# Fitting a helical minibinder to dephospho-CoA kinase

A phenylalanine sits on one of this target's helices, a flat, greasy ring at a site otherwise rich in arginines and other polar side chains. The target is dephospho-CoA kinase, the enzyme that completes coenzyme A synthesis, and the binder is a 66-residue miniprotein that faces it with two helices.

Target sequence: MLHEKLKVIGLTGGSGAGKGEVSLCFLSHGIKSLDTDKVSRYVCEPGKPCLAELAEEFGSQIIKPDGTLDRRGLAHLVFNEPDEKLRADKLAALNRITHRHIIAEINDWLKARAEAGDTLAVIDAPQLFESGFDKHCDYIIGVIAEYEVRIRRIVSRDNISHESAEKRLSAQKSDDFFIKNCDFIVYNDGGLEALEGQVDVILEKLNYEG

Starting binder: MSKKEELKMELDQLEDIFENKLKELNKLLKEFEEKGDKEGAQDTRFSIAFFTRLFIQERDDLIASQ

Here is the predicted structure of the unmutated complex.
């Protein structure tokens, strides 16, 4: 718990489940969210301490001529290292450096929410559990939608084949994982009114006053 | 080939690369969990998170370049 008066909601869910619609419902109640994928990109921008630390650890070749991070080159350097011990060391360093900077940005954002008088804030993280961000949340909401609904949304949104969308979903966590590991579940199979009703119930259970 | 068709082909190719890597990592995670190797499992979870973020960012950059 970073702030005594502020409660932190972790928002997660698989591809095509509609986390963005849930975030919009929270925003309509004045509850702000932070997109952790955008934070991860931000901390590695040119001139940021994270990028400098990564270059110190892995060498300046991970920086493109335009000053941005060569994400594919960094991934190759770490994950295609043939020596198992060295690969493990590189992975540990990569995770330690990036995680520390991402968490620092999240904490700064949460501090700003608390200083503004907010009582709830949302951390939007599709890989909430894998990244360890769940440990910084007071409550976790998992967003679930039916398989065929998710497929249609992914195909339409991401402009990929039906086959590619099916492959993506086959590699993701099951609904049972979210049901077991989240404090609340939002089912996003219906219209906006049904979604808003579920968010209202959650806010009532959290004693949110607006 | 139109720009729209070319973008779709590139997005499907990127999806295939990500899918193959994710399958590899999930297999490795299962192996670590079955052995009770908590450190290996945690490192693999971080790898899954890293590659998922990488895929999203590369996809978004590809779309924005159009």
């Amino acid at each position: 718990m970073l702030h005594e008066k502020l409660k932190v909601i972790g928002l997660t869910g698989g591809s095509g489940a509609g986390k963005g619609e849930v975030s919009l419902c929270f925003l309509s109640h004045g509850i702000k969210s932070l997109d952790t994928d955008k934070v991860s990109r931000y901390v590695c921008e040119p001139g940021k301490p994270c990028l400098a630390e990564l270059a110190e650890e892995f060498g300046s070749q991970i920086i493109k001529p335009d000053g941005t991070l060569d994400r594919r080159g960094l991934a190759h350097l770490v994950f295609n290292e043939p020596d198992e011990k060295l690969r493990a060391d590189k992975l540990a360093a990569l995770n330690r450096i990036t995680h520390r900077h991402i968490i620092a940005e999240i904490n700064d954002w949460l501090k700003a929410r608390a200083e503004a008088g907010d009582t709830l804030a949302v951390i939007d993280a599709p890989q909430l559990f894998e990244s360890g961000f769940d440990k910084h949340c007071d409550y976790i909401i998992g967003v679930i939608a039916e398989y065929e609904v998710r497929i249609r949304r992914i195909v339409s949104r991401d402009n990929i084949s039906h086959e590619s969308a099916e492959k993506r979903l086959s590699a993701q966590k099951s609904d049972d994982f979210f049901i077991k590991n989240c404090d609340f579940i939002v089912y996003n199979d219906g219209g906006l009114e049904a979604l808003e009703g579920q968010v209202d119930v959650i806010l009532e259970k959290l004693n949110y006053e607006g | 080939m139109s720009k729209k068709e070319e973008l779709k082909m590139e997005l499907d190719q990127l999806e295939d690369i990500f899918e193959n890597k994710l399958k590899e990592l999930n297999k490795l995670l299962k192996e670590f969990e079955e052995k009770g190797d908590k450190e290996g499992a945690q490192d693999t979870r971080f790898s899954i998170a890293f590659f998922t973020r990488l895929f999203i960012q590369e996809r978004d950059d590809l779309i924005a370049s159009q």

All structures and binding outcomes here are computational estimates, and none has been measured. Each trial makes one mutation in the parent, meaning the best design so far.

## Along the binder's second helix

Problem: The binder's Arg45 rests against the target's Glu130. Does R45Y gain or lose affinity?

Solution: It loses predicted affinity. Tyrosine still reaches Glu130, but other contacts drop away, including the binder's Phe50 against the target's Ala75. A positive side chain may suit this acidic neighbor better than a neutral ring.

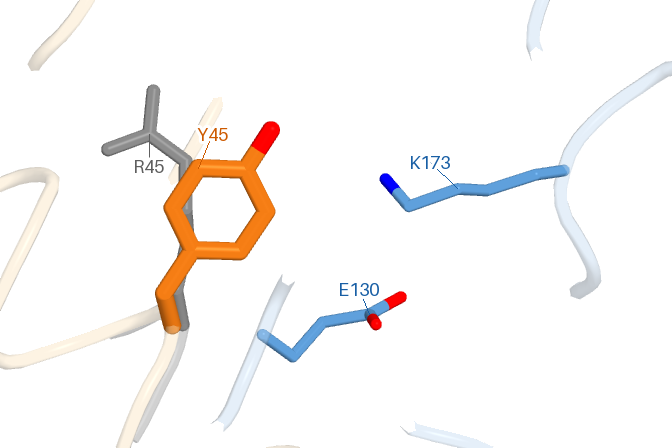
R45Y near the target's Glu130 and Lys173, with the old side chain in gray, the new one in orange and target residues in blue. Here and below, any dashes link polar atoms that lie close in one sampled model; the text goes by what most predictions agree on, which may be fewer bonds.

Problem: The binder's Ser47 lies against the target's Phe79. I need a binder at least as good as the parent. Does S47A clear that bar?

Solution: Yes, it roughly matches the parent in the prediction, though it is not adopted. Alanine keeps the Phe79 contact, and its backbone hydrogen-bonds to the target's Asn95. The serine hydroxyl seems dispensable here.

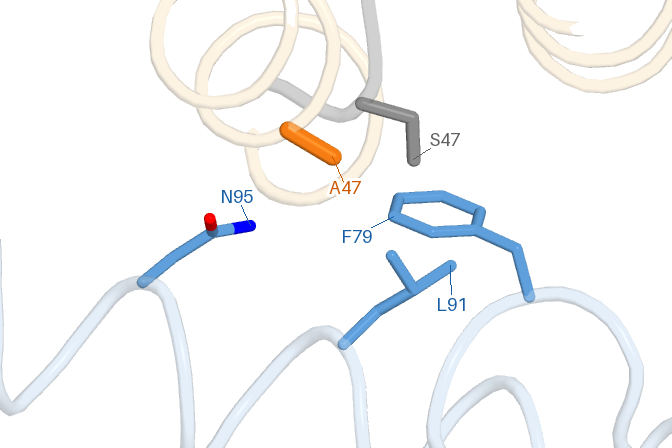
S47A with the target's Phe79, Leu91 and Asn95.

Problem: The binder's Asp61 forms a salt bridge with the target's Arg41. Is D61F worth synthesizing for tighter binding?

Solution: No, it is predicted to bind far worse. The complex cannot be modelled with confidence, so the ring's contacts are unknown. Losing a negative charge beside the target's arginines is a plausible cause.

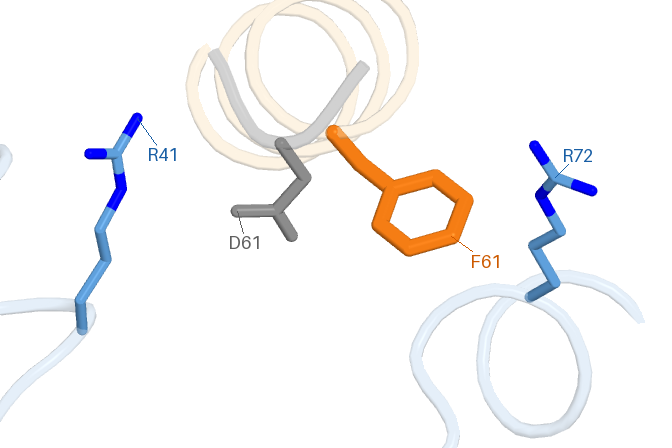
D61F with the target's Arg41 and Arg72.

Problem: Back to the binder's Arg45, which leans on the target's Glu130. Does R45H raise or lower affinity?

Solution: Predicted affinity falls. Histidine keeps the Glu130 contact, while the binder's Gln57 loses hydrogen bonds to the target's Ser40 and Arg41. Neither tyrosine nor mostly uncharged histidine substitutes well, suggesting that arginine's charge or flexible reach matters.

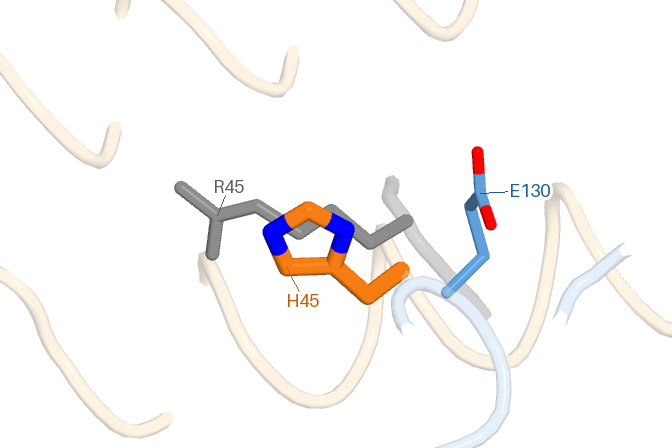
R45H beside the target's Glu130.

Problem: The binder's Phe46 packs against the target's Asn95 and Ser131. Is F46L at least as good as the parent?

Solution: Yes, predicted binding is about level. Leucine touches the same residues, so an aromatic ring appears unnecessary for that packing. With no gain, the starting design remains the parent.

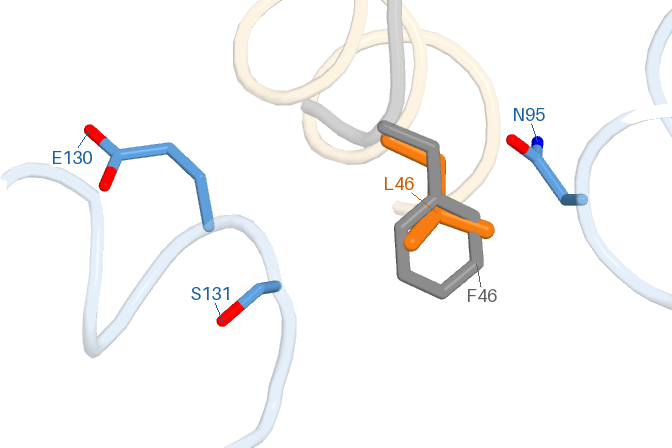
F46L with the target's Asn95, Glu130 and Ser131.

## Along the binder's first helix

Problem: The binder's Leu11 touches the target's Asn159. If I want tighter binding, should I make L11R?

Solution: Yes, it is predicted to bind better, and L11R joins the parent. Arginine retains the Asn159 contact and adds a hydrogen bond to the backbone of the target's Asp158. A long hydrogen-bond donor probably suits this polar spot better than leucine does.

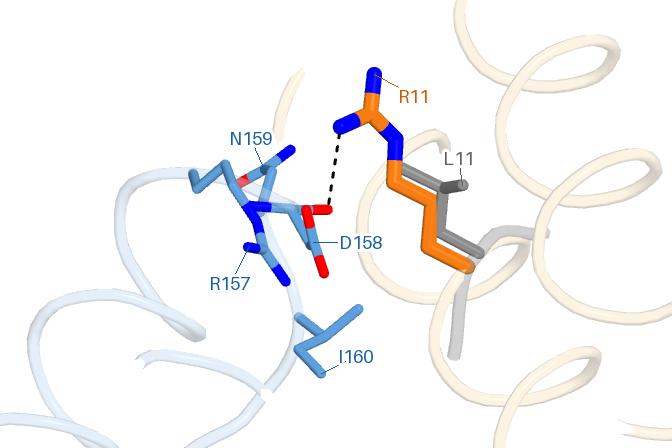
L11R beside the target's Arg157, Asp158, Asn159 and Ile160.

Problem: The binder's Glu15 touches the target's Ile160 and Ser164 and forms a salt bridge with Arg168, but also sits near the like-charged Asp158. Does E15F gain or lose affinity?

Solution: It loses affinity in the prediction and is set aside. The ring lies against the target's Asp158, Ile160 and Arg168. That packing apparently cannot repay the lost salt bridge, even though the binder's Glu19 now pairs with Arg168.

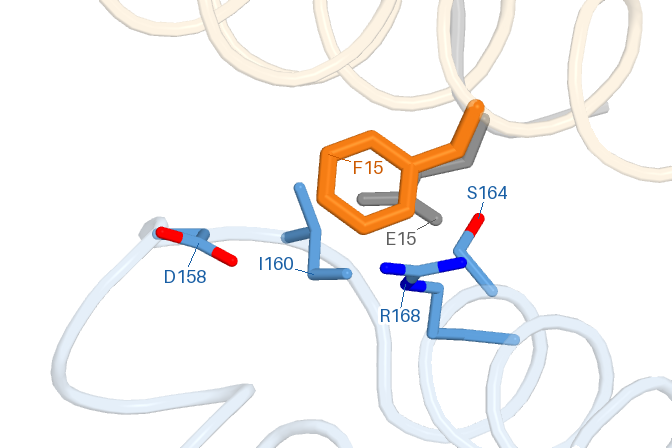
E15F among the target's Asp158, Ile160, Ser164 and Arg168.

Problem: The binder's Lys21 has no consistent contact with the target. Does K21N at least equal the parent?

Solution: Yes, and it surpasses it in predicted binding, so the parent becomes L11R/K21N. Asparagine settles against the target's Phe79. The binder's Leu25 also meets the target's Phe79 and Leu91, and the binder's Glu10 gains a salt bridge to the target's Arg72. Removing a long, positive side chain may let this helix approach the greasy patch.

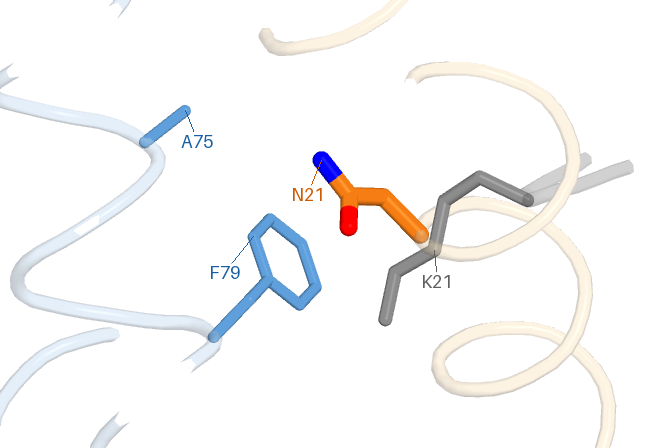
K21N near the target's Ala75 and Phe79.

## Around the target's Gln127, Phe79 and Asn95

Problem: The binder's Ala49 nestles against the target's Gln127, Glu130 and Ser131. Is A49E worth making for tighter binding?

Solution: Probably not; predicted binding looks unchanged, and alanine stays. Glutamate forms a salt bridge with the target's Arg168 and a hydrogen bond with Gln172. However, the binder shifts, its Glu15 loses Arg168, and its Phe46 loses contacts with the target's Glu130 and Ser131. The gains and losses seem to cancel.

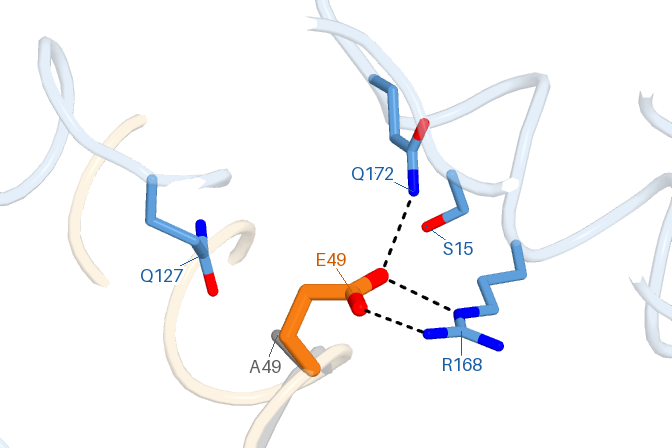
A49E with the target's Ser15, Gln127, Arg168 and Gln172, showing the old binder laid onto the new pose.

Problem: The binder's Asn21 rests on the target's Phe79. Which way does N21I move affinity?

Solution: Neither way; predicted affinity holds, and the parent keeps asparagine. Isoleucine touches Phe79 too. Since polar and greasy side chains do equally well, the earlier gain may owe more to removing lysine than to asparagine itself.

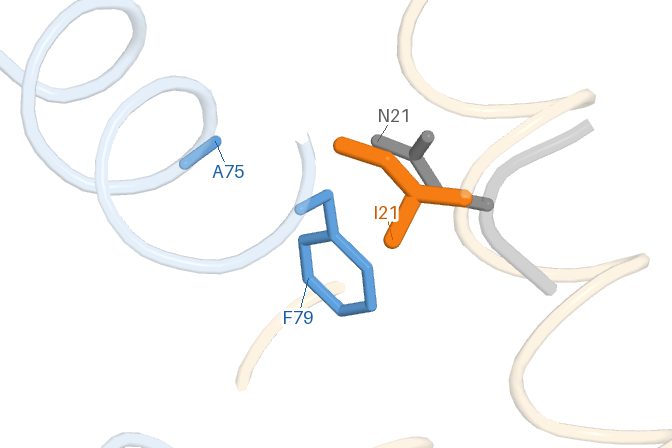
N21I near the target's Ala75 and Phe79.

Problem: The binder's Phe46 now touches the target's Asn95, His99 and Ser131, and shares a backbone hydrogen bond with Glu130. Does F46Y meet the parent's standard?

Solution: Yes, it is predicted to exceed it, making the parent L11R/K21N/F46Y. Tyrosine keeps those contacts and adds hydrogen bonds to the target's Thr98 and the backbone of His99. The hydroxyl is the likely reason, since neither phenylalanine nor leucine offers a polar tip.

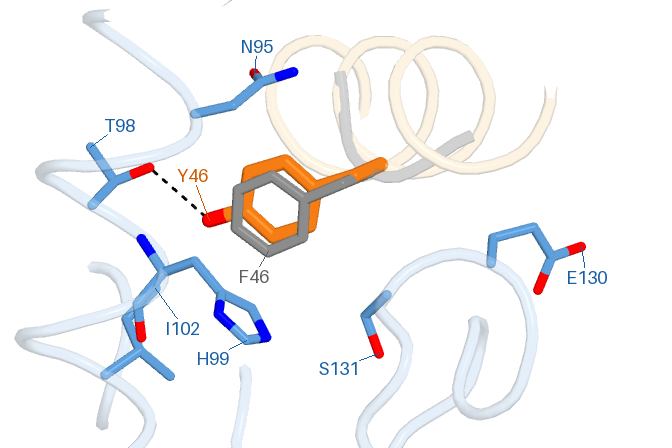
F46Y among the target's Asn95, Thr98, His99, Ile102, Glu130 and Ser131.

## The charged rim

Problem: The binder's Gln57 hydrogen-bonds to the target's Ser40 and Arg71 and leans on Arg41. Would Q57H be worth synthesizing to tighten binding?

Solution: Probably not, as predicted binding is much the same. Histidine touches all of those residues but hydrogen-bonds to the target's Asp37 instead, through both side chain and backbone. This looks like an even trade, and glutamine stays.

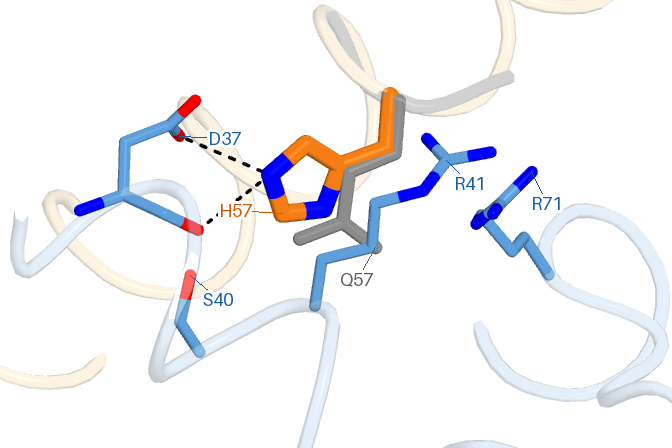
Q57H with the target's Asp37, Ser40, Arg41 and Arg71.

Problem: The binder's Arg53 forms a salt bridge with the target's Asp37 and a hydrogen bond with Gln127. Does R53Q gain or lose affinity?

Solution: Neither, according to the prediction, so the parent is unchanged. Glutamine gives up Gln127 but packs against Asp37 and hydrogen-bonds to it. A neutral donor seems able to stand in for the charge.

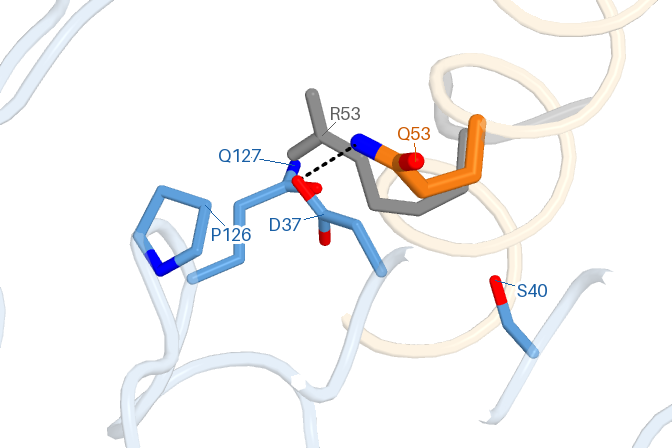
R53Q with the target's Asp37, Ser40, Pro126 and Gln127.

Problem: The binder's Ile17 makes no lasting contact with the target. I need at least the parent's affinity. Does I17E deliver?

Solution: Yes, it is predicted to tie, and is not carried forward. Glutamate forms a salt bridge with the target's Arg72 and a hydrogen bond with His76. Meanwhile, the binder's Glu58 loses its own bridge to Arg72, so the new acid may simply displace an existing partner.

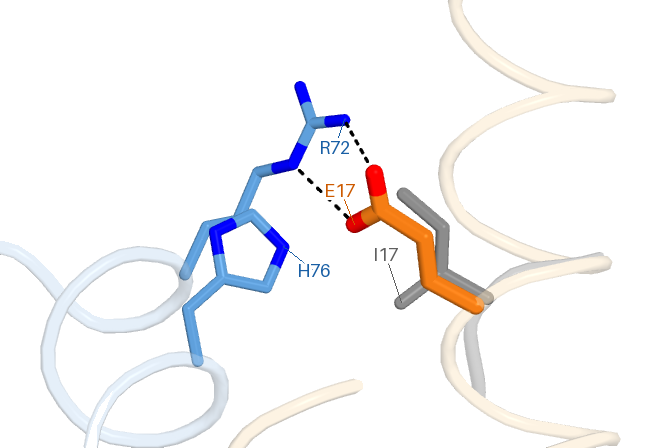
I17E beside the target's Arg72 and His76.

## The hydrophobic patch

Problem: The binder's Phe51 packs against the target's Ala75, Val78, Phe79 and Leu94. Is F51L worth synthesizing for a tighter complex?

Solution: No, it is expected to bind far worse. Leucine reaches only Phe79, and the binder's Asn21 and Leu25 lose contact with the target's Phe79 and Leu91, respectively. Leucine is hydrophobic too, but apparently lacks the size and shape to fill this space.

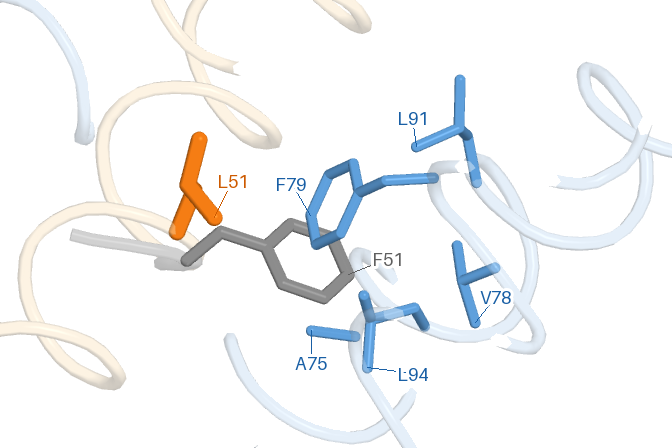
F51L among the target's Ala75, Val78, Phe79, Leu91 and Leu94.

Problem: The binder's Leu25 spans the target's Phe79 and Leu91. Does L25A gain or lose affinity?

Solution: It loses a great deal of predicted affinity. Alanine touches Phe79 but no longer reaches Leu91, and the binder's Glu10 loses its salt bridge to the target's Arg72. The binder's Leu28 comes against Phe79, yet that does not seem to replace the missing bulk.

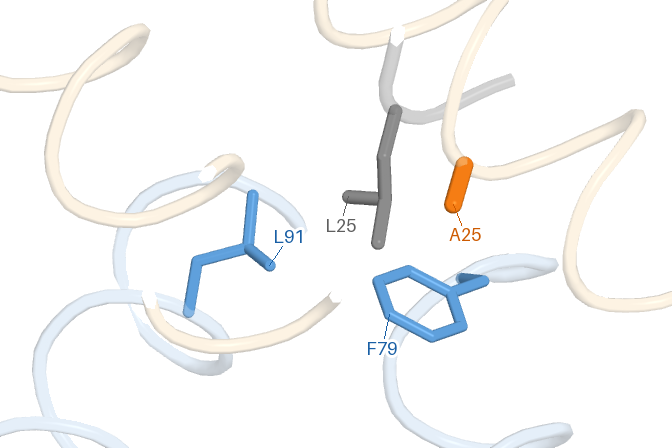
L25A with the target's Phe79 and Leu91.

## The whole interface

The best design is L11R/K21N/F46Y. It is predicted to bind far better than the start, with a confidently modelled interface.

Final binder: MSKKEELKMERDQLEDIFENNLKELNKLLKEFEEKGDKEGAQDTRYSIAFFTRLFIQERDDLIASQ

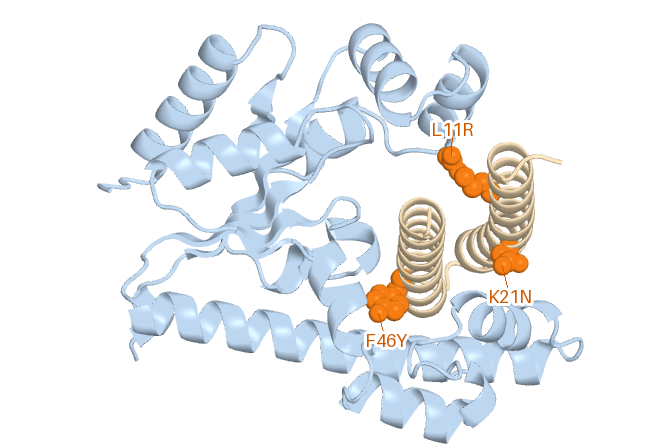
The final complex, with the target in pale blue, the binder in pale orange and the side chains changed from the start as orange spheres.

The predictions favor large hydrophobic side chains around the target's Phe79. The binder's Phe51 and Leu25 carry this patch, and shrinking either is very costly. The binder's Phe50 adds packing against the target's Leu74, Leu94 and Thr98, though it was never mutated. Nearby, binder position 21 does better with uncharged asparagine or isoleucine than with lysine.

At the polar edges, the predictions favor tyrosine at binder position 46, hydrogen-bonding to the target's Thr98 and His99, and arginine at 45 beside the target's Glu130. They also favor the binder's Asp61, paired with the target's Arg41 and Arg71, while binder positions 53 and 57 accept other polar side chains. The binder's Arg11 and Glu15 fare better than the hydrophobic alternatives tried, although neither holds a steady contact in the final model, so their roles are less certain.

The changes to avoid, on these predictions, are trimming the hydrophobic anchors and replacing the binder's Glu15, Arg45 or Asp61 with rings. A new salt bridge offers little when it comes at the cost of an existing one.